Scientist: The target is a NUDIX hydrolase from Actinomycetes: MAKQPLPGAEYYAGLPHHVVGAGAVLRDSDGRVLLVRPAYRSDTWEIPGGALEHGEYPWQAAVREVKEELGLNLPPGRLLAIDIVPTQDDGRLPLINFLFDGGVLSPAEAAAVRPCDEELSAVAWSTRSEWTARLAPHMARRIDACMHAVETGRTVYLQYGRPLENGHQ

The starting nanobody, numbered sequentially along its chain, is: EVQLVESGGGLVQAGGSLRLFCAASGFTGTLIRDAWLRQAPGKRREWVALIFSNGRKRYAKSVKDRFTISRDNAKNTVSLQMNSLKPEDTAIYFCAKLVFVLLSLYISWGQGTQVTVSS

Here is the predicted structure of the unmutated complex.
Amino acid sequence: MAKQPLPGAEYYAGLPHHVVGAGAVLRDSDGRVLLVRPAYRSDTWEIPGGALEHGEYPWQAAVREVKEELGLNLPPGRLLAIDIVPTQDDGRLPLINFLFDGGVLSPAEAAAVRPCDEELSAVAWSTRSEWTARLAPHMARRIDACMHAVETGRTVYLQYGRPLENGHQ
Amino acid sequence: EVQLVESGGGLVQAGGSLRLFCAASGFTGTLIRDAWLRQAPGKRREWVALIFSNGRKRYAKSVKDRFTISRDNAKNTVSLQMNSLKPEDTAIYFCAKLVFVLLSLYISWGQGTQVTVSS
Repeated sequence: MAKQPLPGAEYYAGLPHHVVGAGAVLRDSDGRVLLVRPAYRSDTWEIPGGALEHGEYPWQAAVREVKEELGLNLPPGRLLAIDIVPTQDDGRLPLINFLFDGGVLSPAEAAAVRPCDEELSAVAWSTRSEWTARLAPHMARRIDACMHAVETGRTVYLQYGRPLENGHQ
Repeated sequence: EVQLVESGGGLVQAGGSLRLFCAASGFTGTLIRDAWLRQAPGKRREWVALIFSNGRKRYAKSVKDRFTISRDNAKNTVSLQMNSLKPEDTAIYFCAKLVFVLLSLYISWGQGTQVTVSS
């Protein structure tokens, strides 16, 4: 009896695809969160991070991106959140973003942080009111959820920055 | 600053061929995919061909087997070979680049190049 062939590349190419990114929530001793501004855009901020490369796990990508963008050798801590970003009206692929605890930098370390990557035009240590004003609403919700996850010790699942109702228990 | 410049458009007889080129400069971030889209007068913009960073390609049904998208990473160019052209292919053709920067996706595209197919 002949075996059925295994699915080929065409089958896998037809499955739903997501882009996967990983980033780190870096904090200072006052509980501020480090935001970075892309060099070619003046209208948005983000936490440091980027897309996974071929063969990378998400924590490896977060470590690599922090080193590339900021020159810091800070291994990410535990996973704080996973956030699913849906397809946008312009047809952009949906995203899965892994958000790791980047730890707390000392005052001297925090003061020394500078862009090390041509991708960045600025860095800023942001309070909650500042990141709420600087970020798109879903991104601000994401950071709020990450800071809650720091306090509780529990990883949270997010959809467009929103936890499931049961995830707050 | 990312800039995309299309070239290779023009007037061609039905059944003919054209090759479009898209040159990118100032690109930063991680490439996710390149695309060609088109917009005919009075119609909305529609995608035509995609090529992902791993080389996988996809085509709209209306152009499958007639158009071929290609990328030359060394020259940082993307091309669209268009064969067996029909009057319905008349449109402004745009290239677009989808990149991942930090934790977000961004689309950039150029100003377009006109392709006119006469019957």

All structures and binding effects here are computed rather than measured.

The first variant changes binder Thr30 to Lys in CDR1, Arg56 to Glu in CDR2 and Leu102 to Pro in CDR3. Thr30 touches target Ala51, Arg56 touches Ala13, and Leu102 sits among Val36, Pro38, Glu46 and Leu120, with a backbone hydrogen bond to Gly50. Do these edits make the binder stickier?

Colleague: No, it is predicted to be far less sticky, with no reliable bound arrangement. Proline may distort CDR3, but the three effects cannot be separated.

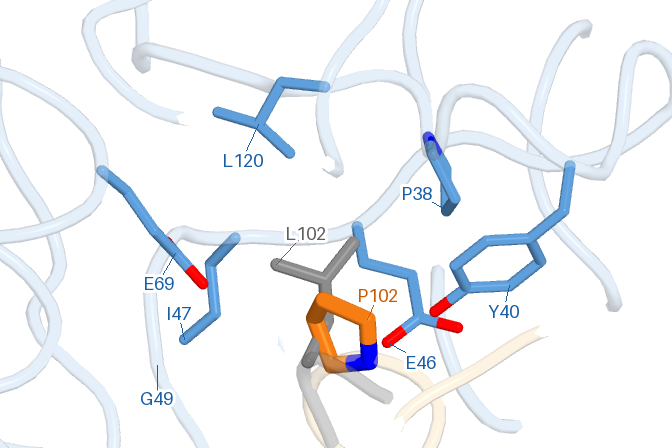
Binder Leu102 to Pro near target Pro38, Glu46 and Leu120, with the old side chain gray, the new one orange and target residues blue. Throughout, dashed lines are the polar contacts of just the one model drawn; the text goes by what most predictions agree on, which may be fewer bonds.

Scientist: Binder Ile107, in CDR3, rests against target Asp90 and Arg92. What's the verdict on Ile107 to Leu?

Colleague: Neutral, with predicted binding about unchanged. Leucine keeps only the Asp90 contact, but its similar size and greasiness probably suffice. The starting design stays.

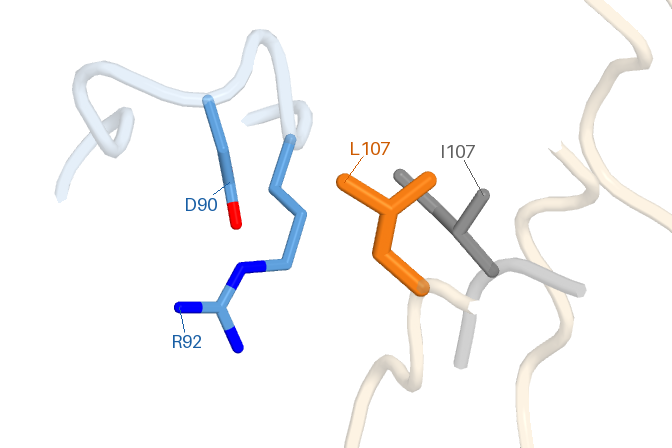
Binder Ile107 to Leu beside target Asp90 and Arg92.

Scientist: Binder Leu98, in CDR3, also touches target Arg92. Does Leu98 to Glu tend to improve or spoil binding?

Colleague: It is predicted to improve it greatly, giving the best design so far. Glutamate still touches Arg92 and hydrogen-bonds to the backbone of target Leu93, which binder Arg33 now contacts too. The new bond, and a negative charge near arginine, probably explain the gain.

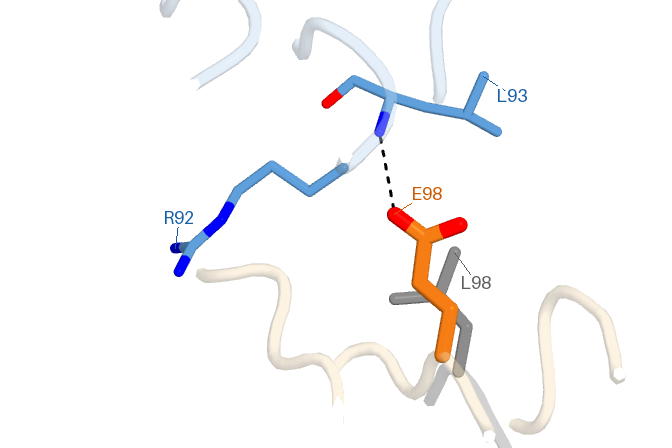
Binder Leu98 to Glu beside target Arg92 and Leu93.

Scientist: Binder Leu105, in CDR3, contacts target Val19, Arg92, Leu93 and Leu95, and its backbone hydrogen-bonds to Arg92. Does Leu105 to Met reduce affinity?

Colleague: Yes, predicted affinity decreases, so leucine stays. Methionine loses Leu93 while keeping the rest, and binder Thr28 loses contact with target Tyr40. Branched leucine may fit this largely hydrophobic patch better than a flexible chain does.

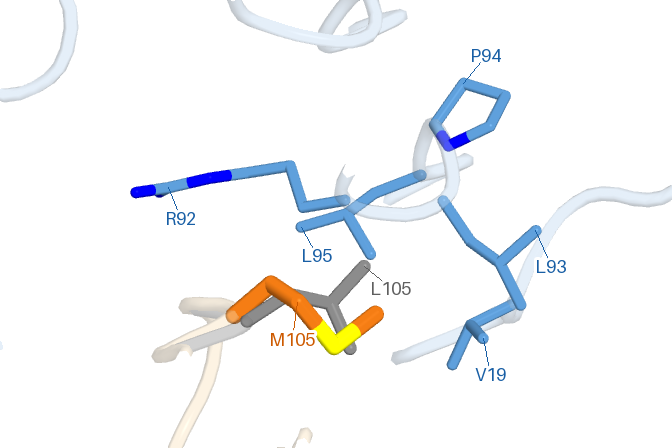
Binder Leu105 to Met among target Val19, Arg92, Leu93 and Leu95.

Scientist: Binder Arg33, in CDR1, hydrogen-bonds to the backbone of target Gly91 and leans on Leu93. Could you say whether Arg33 to Tyr is favourable?

Colleague: It is unfavourable for predicted binding, so arginine stays. Tyrosine touches Leu93 but lacks the Gly91 bond, and binder Leu105 stops packing against target Arg92. Arginine's long, flexible hydrogen-bond donor probably suits this target loop better.

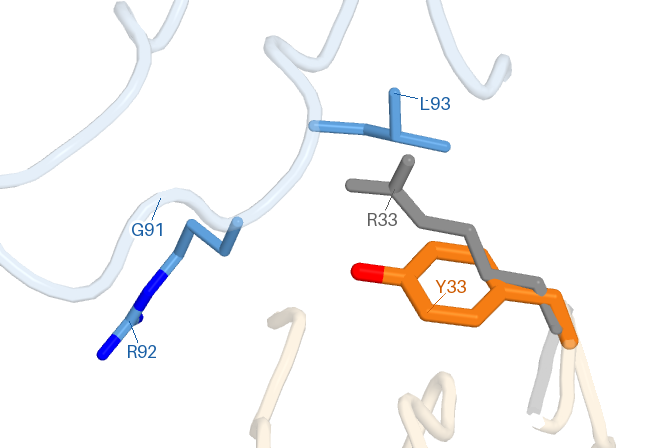
Binder Arg33 to Tyr beside target Gly91, Arg92 and Leu93.

Scientist: Binder Leu102 still lies among target Val36, Pro38, Glu46 and Leu120, bonded to the Gly50 backbone. What's the effect of Leu102 to Ile?

Colleague: Neutral, as modelled. Isoleucine retains those interactions and adds target Pro48 without evident benefit. The site seems to accept either branched hydrophobic residue, and leucine stays.

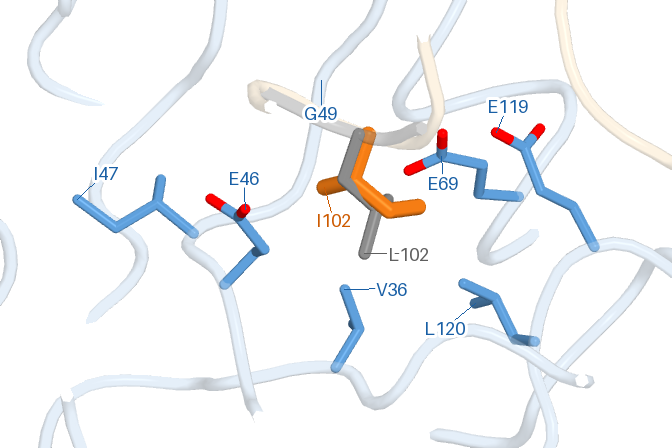
Binder Leu102 to Ile near target Val36, Glu46 and Leu120.

Scientist: Another variant combines binder Gly29 to Asn in CDR1, Arg33 to Asp, and Leu103 to Met in CDR3. Gly29 grazes target Glu119, and Arg33 holds Gly91 and Leu93. Leu103 nestles among target Gly21, Ala22, Gly23, Glu46, Ile47, Gly49 and Asn97. Is this binder stickier?

Colleague: No, it is expected to be less sticky, and is set aside. Asn29 only brushes target Tyr40 and Glu119, while Asp33 loses the Gly91 bond and hardly reaches Leu93. Met103 keeps a backbone bond to target Asn97 but trades Gly21 and Glu46 for Leu99. Losing arginine plausibly contributes, though no edit is isolated.

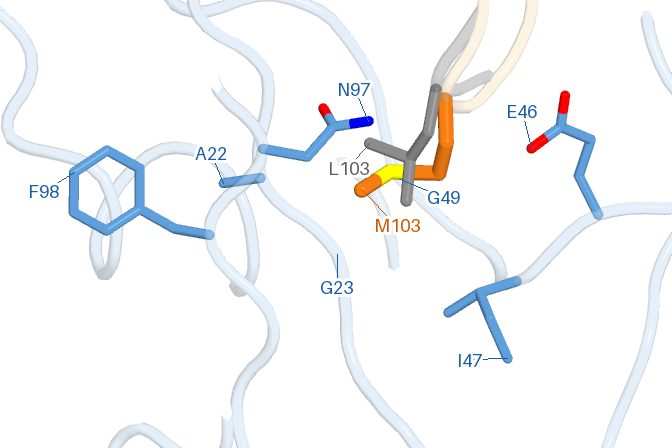
Binder Leu103 to Met among target Ala22, Gly23, Ile47 and Asn97.

Scientist: Binder Thr28, in CDR1, touches target Tyr40, Arg33 holds Gly91 and Leu93, and Ile107 meets Asp90 and Arg92. What's the verdict on Thr28 to Ile, Arg33 to Phe and Ile107 to Leu together?

Colleague: Unfavourable, with far weaker predicted binding, so none is kept. Ile28 retains Tyr40, Phe33 only Leu93, and Leu107 only Asp90. Phenylalanine's side chain cannot hydrogen-bond to Gly91, which may explain part of the drop.

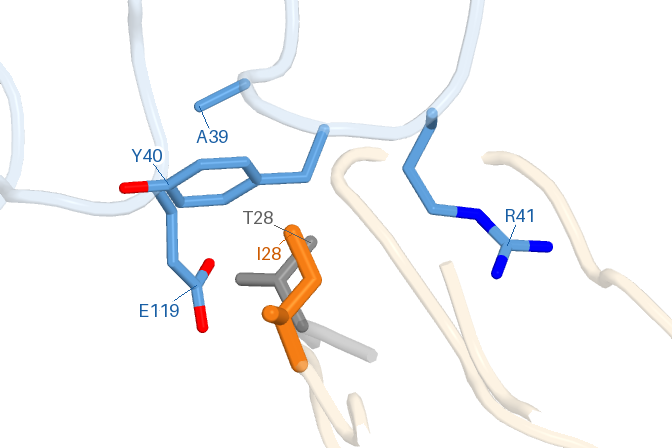
Binder Thr28 to Ile near target Ala39, Tyr40, Arg41 and Glu119.

Scientist: Does binder Thr28 to Ile alone, at that contact with target Tyr40, reduce affinity?

Colleague: No, computed affinity seems steady, and threonine stays. Isoleucine touches target Glu119 as well as Tyr40. Since Ile107 to Leu is also neutral alone, suspicion for the preceding drop falls on Arg33 to Phe, although the edits could interact.

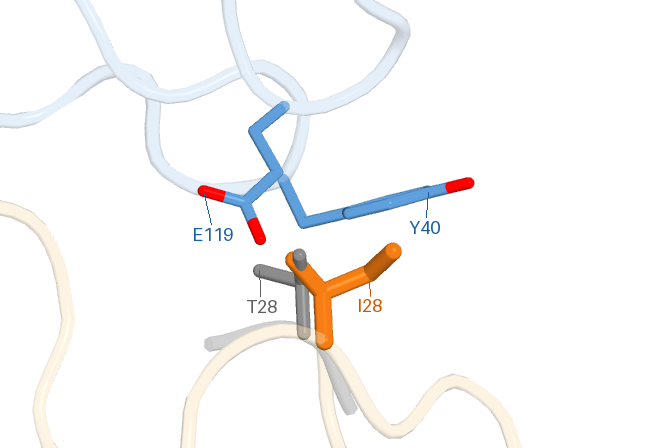
Binder Thr28 to Ile beside target Tyr40 and Glu119.

Scientist: Binder Ser104, in CDR3, hydrogen-bonds to target Glu46. Does Ser104 to Tyr improve or spoil binding?

Colleague: It is predicted to spoil it, so serine stays. Tyrosine reaches target Met139 but gives up the Glu46 bond, and neighbouring binder Leu103 swaps target Gly23 for Gly50. The bulky ring probably carries its hydroxyl too far out to replace serine's.

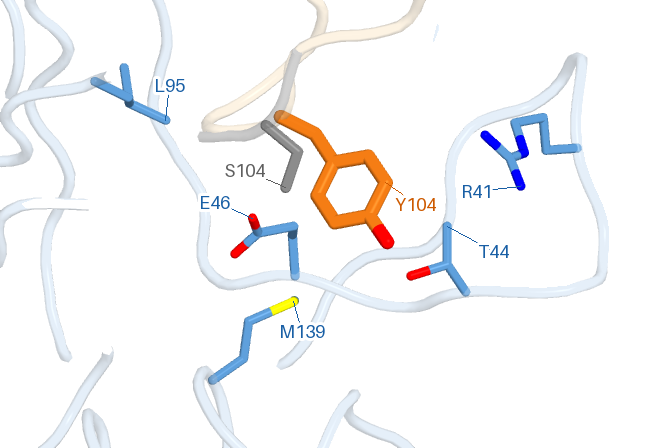
Binder Ser104 to Tyr near target Glu46 and Met139.

Scientist: Binder Val101, in CDR3, rests on target Pro38. Is Val101 to Arg a favourable change?

Colleague: No, the prediction is unfavourable, and valine stays. Arginine touches target Tyr40 and forms a salt bridge with Glu119, but leaves Pro38. The charge pair may not repay the loss of a compact hydrophobic contact and the cost of ordering a long side chain.

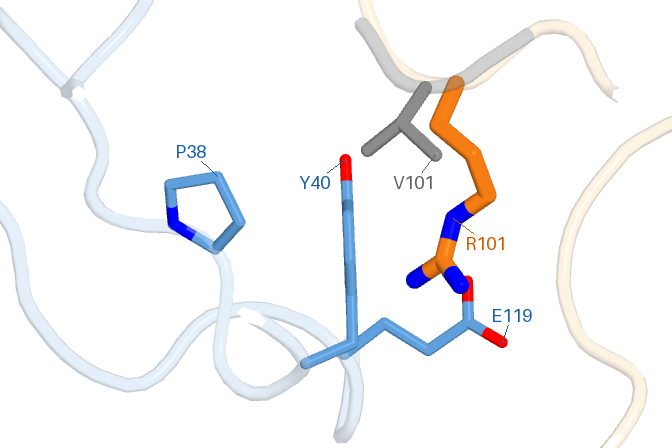
Binder Val101 to Arg near target Pro38, Tyr40 and Glu119.

Scientist: Binder Phe100, in CDR3, covers target Val19, Gly21, Gly50, Ala51 and Leu95. What's the effect of Phe100 to Met?

Colleague: Positive, by prediction, and it joins Glu98 in the best design so far. Methionine touches only Ala51 and Leu95. Binder Leu103 gains target Gly50, while Leu102 loses its backbone bond there and Leu105 stops packing against target Arg92. These contacts do not readily explain the gain.

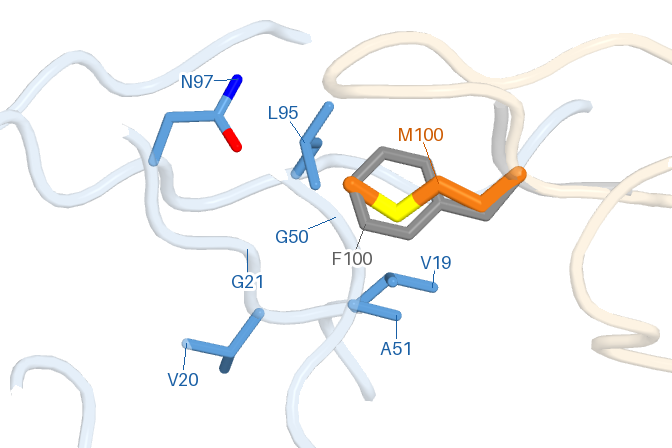
Binder Phe100 to Met among target Val19, Gly50, Ala51 and Leu95.

Scientist: In CDR2, binder Phe52 has no persistent target contact and Arg58 touches target Ala13, while binder Ile107 still meets Asp90 and Arg92. Do Phe52 to Tyr, Arg58 to Thr and Ile107 to Leu together make it stickier?

Colleague: Yes, it is modelled as stickier, and all three enter the best design so far. Tyr52 skims target Leu93, Thr58 has no lasting contact, and Leu107 keeps both partners. Binder framework residue Trp109 now meets target Asp90, which may help, but no single edit can take the credit.

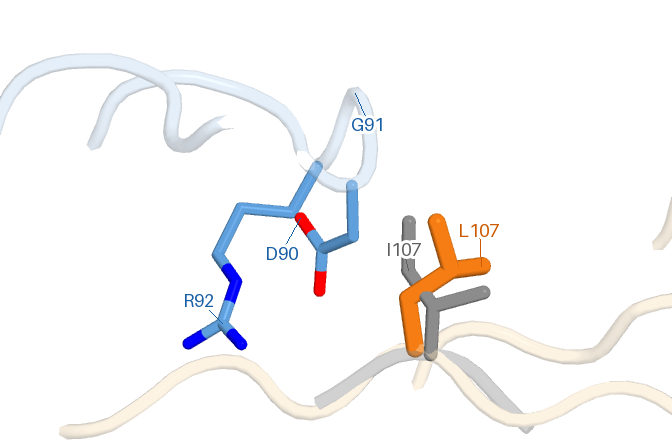
Binder Ile107 to Leu beside target Asp90, Gly91 and Arg92.

Scientist: With binder Leu107 now against target Asp90 and Arg92, what's the verdict on Leu107 to Gln?

Colleague: Unfavourable, with weaker predicted binding, so leucine stays. Glutamine keeps only Asp90. Leucine loses Arg92 harmlessly in an earlier variant, so reduced hydrophobicity is a likelier cause than that contact alone.

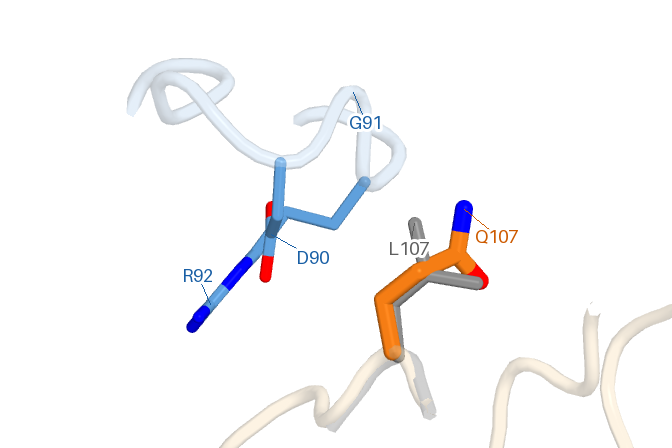
Binder Leu107 to Gln beside target Asp90, Gly91 and Arg92.

Scientist: Binder Met100 touches target Ala51 and Leu95; Leu102 meets Val36, Pro38, Glu46 and Leu120; and Leu105 lies on Val19, Leu93 and Leu95. Do Met100 to Phe, Leu102 to His and Leu105 to Lys together improve or spoil binding?

Colleague: They are predicted to spoil it badly, leaving no dependable bound structure, and are dropped. They undo a helpful edit and put polar or charged groups in largely hydrophobic sites. Any of these could contribute.

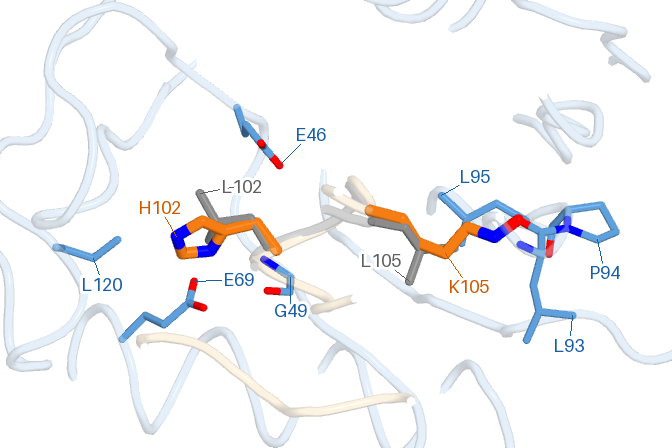
Binder Leu102 to His and Leu105 to Lys near target Glu46, Leu93, Leu95 and Leu120.

Scientist: Which design ranks highest overall?

Colleague: The one with binder Phe52 to Tyr, Arg58 to Thr, Leu98 to Glu, Phe100 to Met and Ile107 to Leu. Its interface is confidently modelled, and its predicted binding is far better than the starting design's.

Its sequence is: EVQLVESGGGLVQAGGSLRLFCAASGFTGTLIRDAWLRQAPGKRREWVALIYSNGRKTYAKSVKDRFTISRDNAKNTVSLQMNSLKPEDTAIYFCAKEVMVLLSLYLSWGQGTQVTVSS

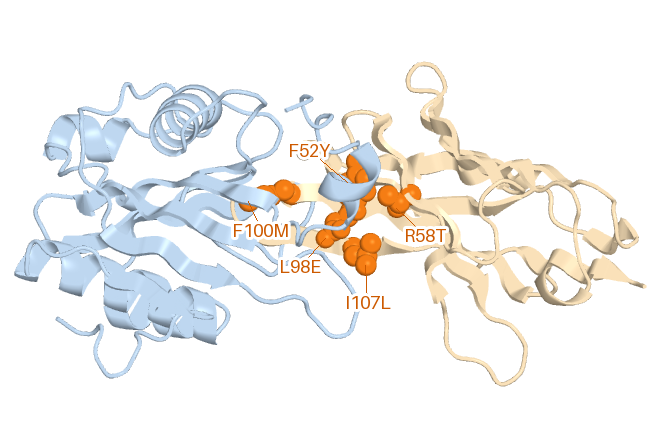
The whole final complex, with the target pale blue, the binder pale orange and side chains that differ from the start as orange spheres.

Scientist: What does this target want from a binder?

Colleague: The predictions favour an interface carried mainly by CDR3, with help from CDR1. Binder Glu98 and Arg33 hydrogen-bond to the target's backbone at Leu93 and Gly91, and small Ser104 bonds to target Glu46. Around these polar anchors, they favour hydrophobic binder side chains: methionine at 100, valine at 101, leucine at 105, and leucine or isoleucine at 102 and 107. Binder Leu103 packs extensively, though it is never varied alone.

They disfavour replacing binder Arg33 with a residue that loses its bond, a bulky ring at 104, arginine at 101, methionine at 105 and glutamine at 107. Proline or histidine at 102 and lysine at 105 also look risky, though that evidence comes only from combined edits.